Varying an antibody against a Sphingobacterium monooxygenase

The surface this antibody Fv covers on antibiotic biosynthesis monooxygenase from Sphingobacterium is a patch of helices and loops, mixing acidic, basic and aromatic side chains. All structures and outcomes here come from computation, not experiment.

Target sequence: MKIITRIWHGITKKEDADAYLNYLFDTGIKDYRSIKGNLSTKVLRRIDHDICHFMAITEWDSVNSIQEFAGETFEKARYYKEDKKYLLEFEEYVTHFETYVID

Starting antibody: VH: QVQLVQSGAEVKKPGASVKVSCKASGFTFGGSFIHWVRQAPGQGLEWMGYIYPASGDTKYNEKFRGKATMTSDTSASTAYMELSSLRSDDTAVYYCARQEPGEFFLIYWGQGTTVTVSS VL: DIVMTQSPSTLSASVGDRVTITCKASQDIDDDLAWYQQKPGKAPKLLISDATKLQSGVPSRFSGSGSGTEFTLTISSLQPDDFATYFCQQNDDDPWTFGQGTKLEIK

Antibody residues are marked HC (heavy chain) or LC (light chain) and numbered sequentially along each chain; unmarked residues are the target's. Each step mutates the parent sequence, meaning the best design so far.

1. Does HC Ser55→Gly with HC Glu100→Arg give better affinity than the parent sequence has? Prediction: No, far poorer affinity. In the parent sequence, HC Ser55 grazes Ser34, while HC Glu100 rests against Gly71 and hydrogen-bonds to the Glu72 backbone. The variant cannot be placed reliably, and neither mutation can be blamed alone.

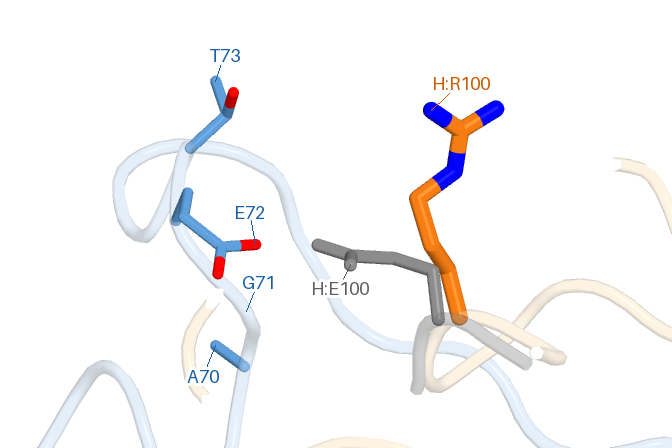
HC Glu100→Arg, with the old side chain gray, the new one orange, and target Ala70, Gly71, Glu72 and Thr73 blue. Dashes in these pictures mark polar contacts in a single prediction; the discussion ignores those that don't recur across predictions.

2. Is binding gained or reduced with LC Asn91→Tyr? Prediction: Reduced. Asparagine hydrogen-bonds to Lys81 through both backbone and side chain. Tyrosine keeps only the backbone bond, suggesting that the compact amide suits this lysine better.

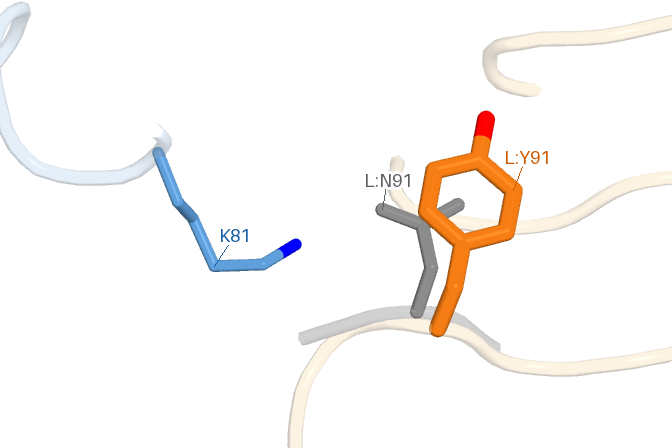
LC Asn91→Tyr beside target Lys81.

3. Does the HC Thr28→His variant retain less affinity than the parent sequence? Prediction: No, it holds more. Histidine gives up threonine's side-chain hydrogen bond to Glu72 but keeps the backbone bond and the Gln67 contact. It also bonds to Asn64 and lies against Glu68 and Glu72, so the polar ring's reach probably helps. Elsewhere, HC Glu100 gains a bond to the Thr73 backbone and HC Tyr52 loses one to Arg78. The mutation carries forward.

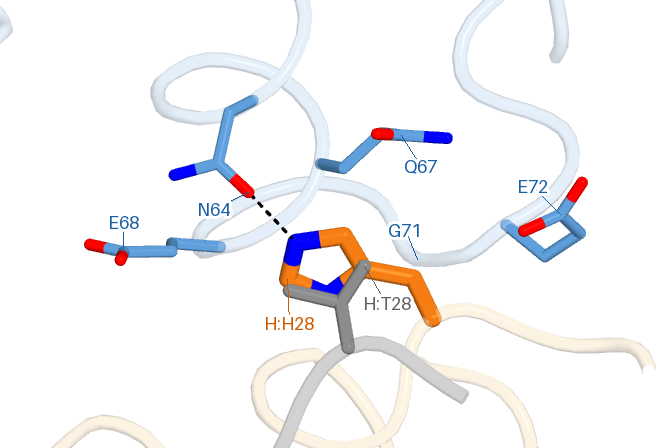
HC Thr28→His among target Asn64, Gln67, Glu68 and Glu72.

4. Could HC Gly31→Glu cost the antibody some of its grip? Prediction: Yes, the grip loosens sharply. Glycine lightly touches Gln67, Glu68 and Gly71. No dependable complex emerges with glutamate, which may crowd this spot or repel Glu68.

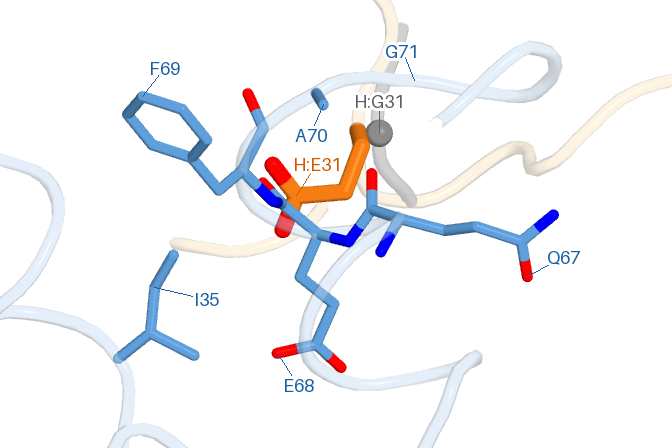
HC Gly31→Glu overlaid on the parent pose, near target Gln67, Glu68 and Gly71.

5. Does HC Gly31→Met improve on the parent sequence's affinity? Prediction: No, affinity is far poorer. Methionine reaches Asp31, Ile35, Glu68 and Phe69, and HC Tyr52 gains contacts, but HC His28 loses its hold on Asn64 and Glu72. Bulk here seems to shift the antibody even without a charge.

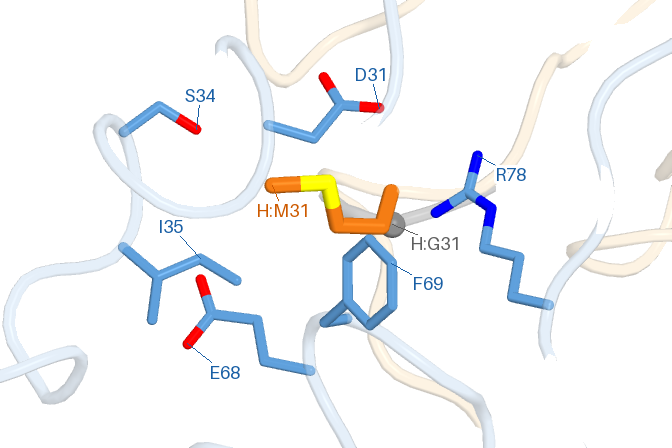
HC Gly31→Met near target Asp31, Ile35, Glu68 and Phe69, with the parent overlaid on the new pose.

6. Does HC Phe104→Arg bring a gain or a reduction in binding? Prediction: A large reduction. Phenylalanine sits against Tyr80 and Lys81, whereas the variant has no convincing placement. Swapping a nonpolar ring for a positive charge beside lysine is a plausible cause.

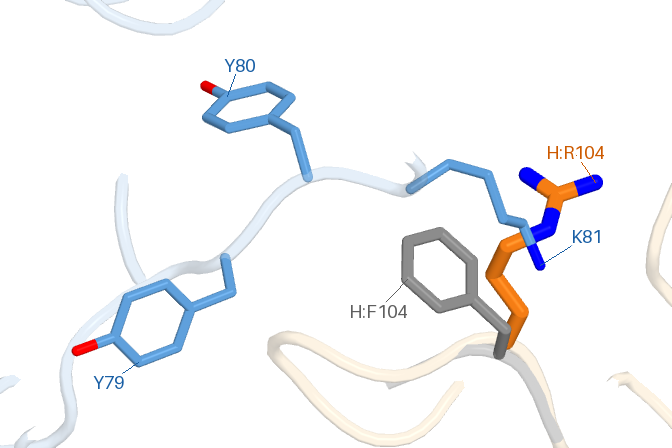
HC Phe104→Arg overlaid on the parent pose, beside target Tyr79, Tyr80 and Lys81.

7. Does the variant with HC His28→Leu and HC Phe104→Gly retain less affinity? Prediction: Yes, much less. Leucine cannot make histidine's bond to Asn64, and glycine has no ring to offer Tyr80 and Lys81. Either loss could matter, but there is no trustworthy structure to inspect.

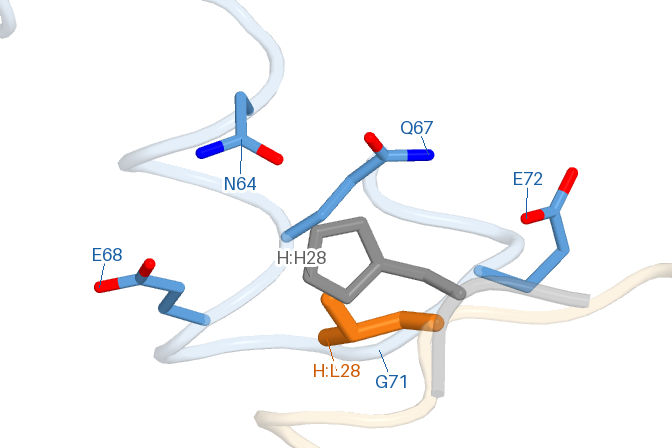
HC His28→Leu overlaid on the parent pose, near target Asn64, Gln67, Glu68 and Glu72.

8. Could HC Ala54→Ser weaken the antibody's grip? Prediction: No, the grip stays about as before. Both small residues lean on Glu68, and the hydroxyl adds no hydrogen bond to the target. The parent sequence keeps alanine.

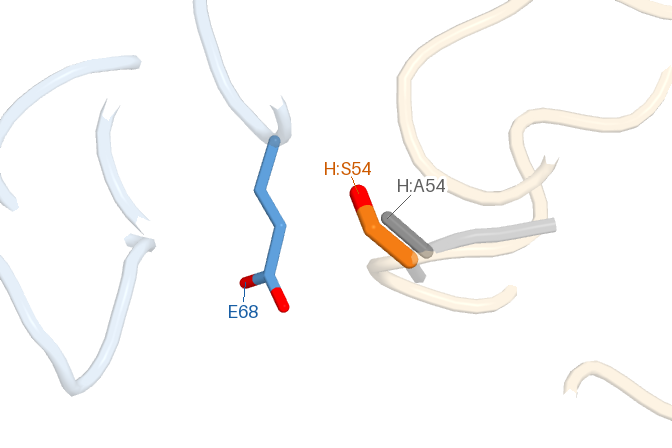
HC Ala54→Ser beside target Glu68.

9. Does HC Phe33→Trp give the antibody better affinity? Prediction: No, poorer affinity. Phenylalanine only brushes Arg78, while tryptophan presses against Arg78 and Tyr80. Its loop gains hydrogen bonds to Glu68 and Glu72, but HC Tyr52 and HC Ala54 lose their Glu68 contacts, and HC His28 its packing against Glu72. The larger ring may disturb more than it adds.

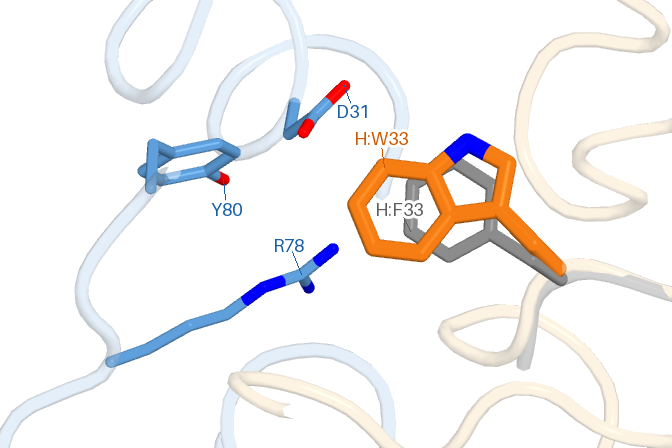
HC Phe33→Trp near target Asp31, Arg78 and Tyr80, with the parent overlaid on the new pose.

10. Is binding gained or reduced with HC Phe27→Tyr and HC Glu100→Pro? Prediction: Reduced. Either ring at HC 27 just skims Glu72. Proline drops glutamate's contacts with Gly71, Glu72 and Thr73, while HC His28 lets go of Glu72 and HC Tyr52 changes partners. Proline's rigidity may reshape its loop, though this pair cannot isolate the cause.

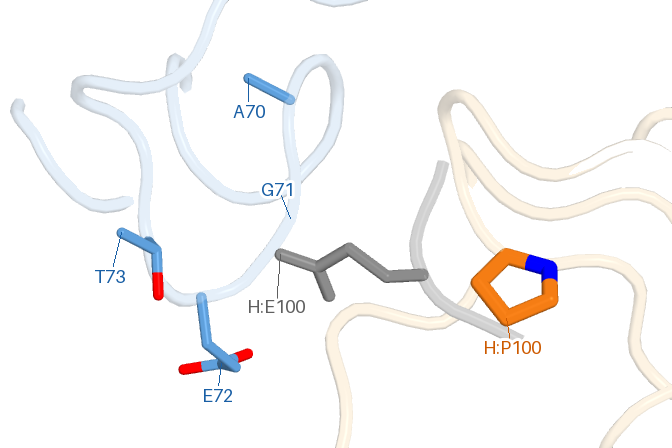
HC Glu100→Pro beside target Ala70, Gly71, Glu72 and Thr73.

11. Does the HC Tyr52→Trp variant retain less affinity than the parent sequence? Prediction: No, it holds more. Tryptophan preserves the hydrogen bond to the Glu68 backbone and adds packing against Asp31, Ile35 and Arg78, while HC Phe33 settles onto Arg78. The broader ring's coverage apparently outweighs bringing HC Asp57 near the like-charged Asp31. Tryptophan joins the parent sequence.

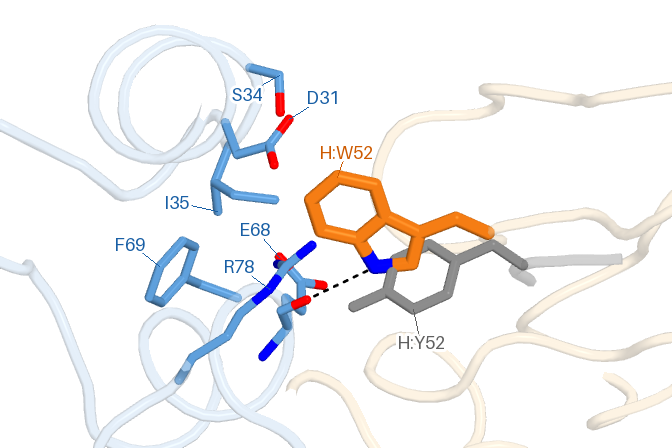
HC Tyr52→Trp among target Asp31, Ile35, Glu68 and Arg78.

12. Could HC His28→Tyr with LC Asp32→Glu cost some grip? Prediction: Yes, the grip loosens greatly. The mutations replace both the histidine bonded to Asn64 and an aspartate salt-bridged to Lys81 and Lys84. Longer side chains may fit either site poorly, but the variant's position is too uncertain to tell.

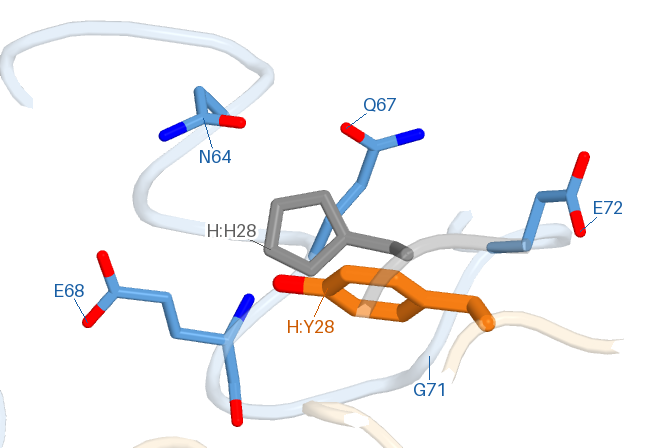
HC His28→Tyr near target Asn64, Gln67, Glu68 and Glu72.

13. Do HC Ser55→Asn and HC Glu100→Lys together give better affinity? Prediction: Yes, better affinity. Asparagine turns a glancing touch on Ser34 into packing and a hydrogen bond. Lysine surrenders glutamate's bonds to the target backbone and hardly meets Glu72, yet HC Arg98 now forms a salt bridge with Glu72, and HC Trp52 reaches Phe69. Removing a negative charge near Glu72 may help, although neither mutation earns the credit alone. Both carry forward.

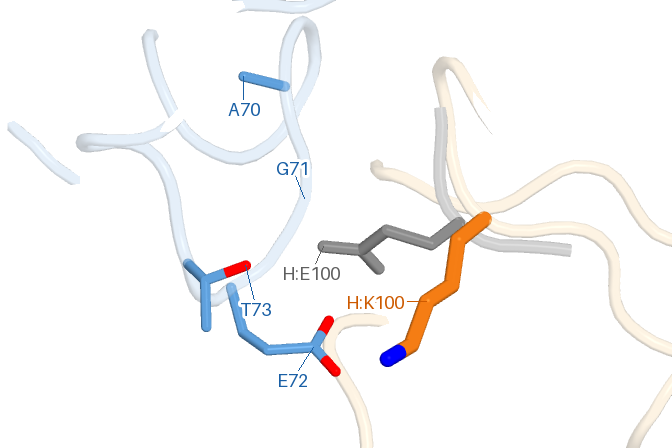
HC Glu100→Lys beside target Ala70, Gly71, Glu72 and Thr73.

14. Is binding gained or reduced with HC Phe104→Asp? Prediction: Greatly reduced. No reliable bound arrangement appears. Short, charged aspartate presumably cannot replace the ring against Tyr80 and Lys81, even with a charge opposite to the lysine's.

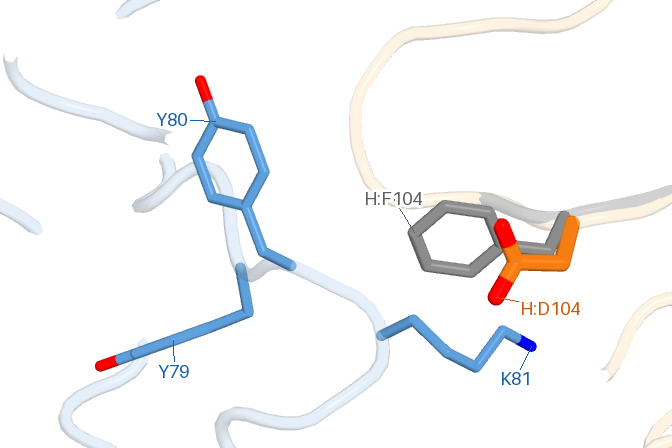
HC Phe104→Asp overlaid on the parent pose, beside target Tyr79, Tyr80 and Lys81.

15. Does the HC Asn55→Leu variant retain less affinity? Prediction: Yes, it retains less. Leucine contacts Ser34 and Ile35 but lacks the hydrogen bond, and HC Trp52 loses its packing against Ile35, Phe69 and Arg78. The leucine may compete with its neighbour for room.

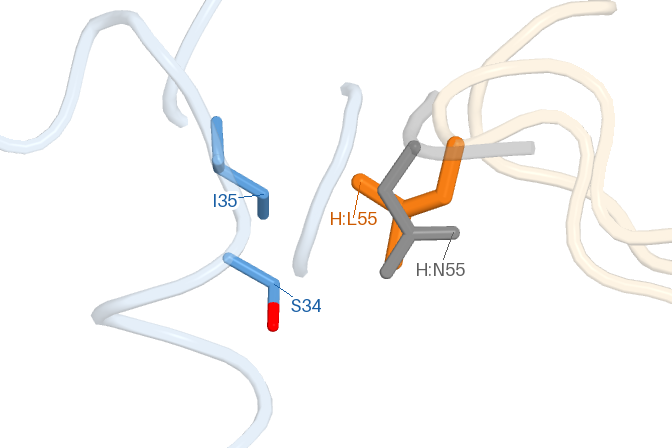
HC Asn55→Leu beside target Ser34 and Ile35.

16. Could HC Ala54→Asn with HC Phe104→Gln cost the antibody some grip? Prediction: Yes, a great deal. The parent residues touch Glu68 and the Tyr80–Lys81 pair respectively, while the variant yields no credible complex. Losing the ring is a likely cause, given the earlier steps, but asparagine may contribute.

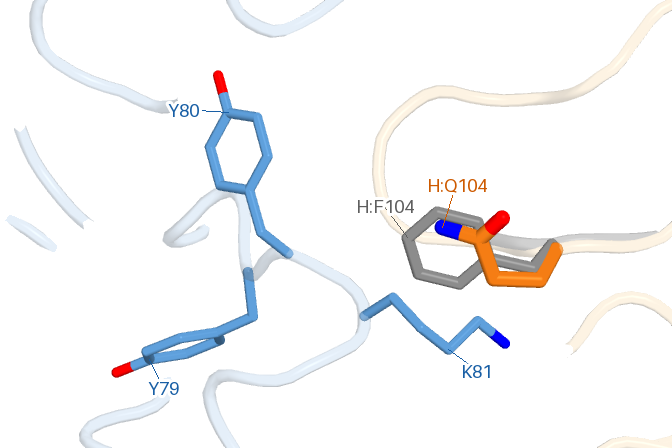
HC Phe104→Gln overlaid on the parent pose, beside target Tyr79, Tyr80 and Lys81.

The best design overall comes from step 13 and combines HC Thr28→His, HC Tyr52→Trp, HC Ser55→Asn and HC Glu100→Lys. Its interface is modelled with confidence, and its predicted binding is far better than the starting antibody's.

Final antibody: VH: QVQLVQSGAEVKKPGASVKVSCKASGFHFGGSFIHWVRQAPGQGLEWMGYIWPANGDTKYNEKFRGKATMTSDTSASTAYMELSSLRSDDTAVYYCARQKPGEFFLIYWGQGTTVTVSS VL: DIVMTQSPSTLSASVGDRVTITCKASQDIDDDLAWYQQKPGKAPKLLISDATKLQSGVPSRFSGSGSGTEFTLTISSLQPDDFATYFCQQNDDDPWTFGQGTKLEIK

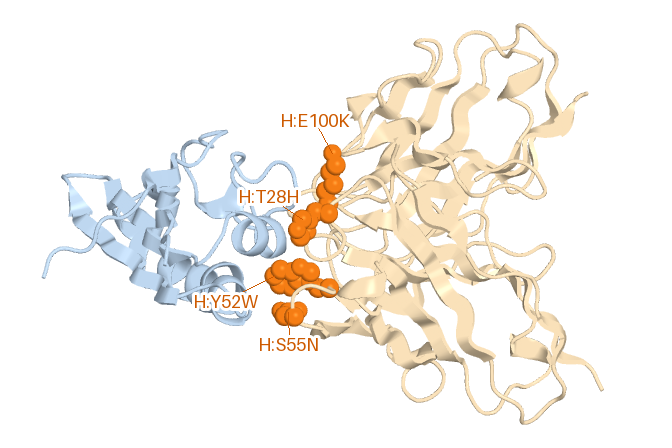
The whole final complex, with the target pale blue, the antibody pale orange and the side chains that differ from the start as orange spheres.

For this target, the predictions favor aromatic packing flanked by well-fitted polar groups. That means tryptophan at HC 52 across Asp31, Ile35, Phe69 and Arg78, and phenylalanine at HC 104 against Tyr80 and Lys81. Histidine at HC 28 and asparagine at LC 91 supply hydrogen bonds to Asn64 and Lys81 respectively. Asparagine at HC 55, bonded to Ser34, is favored together with lysine at HC 100. Opposite charges complete the modelled interface: HC Arg98 meets Glu72, LC Asp31 meets Lys84, and LC Asp32 meets both Lys81 and Lys84.

The predictions argue against removing the HC 104 ring, replacing HC Gly31 with a long side chain, enlarging HC Phe33 or LC Asn91, and putting leucine at HC 55. Extra contact at one position can come at the expense of its neighbours, so judge each mutation across the whole interface.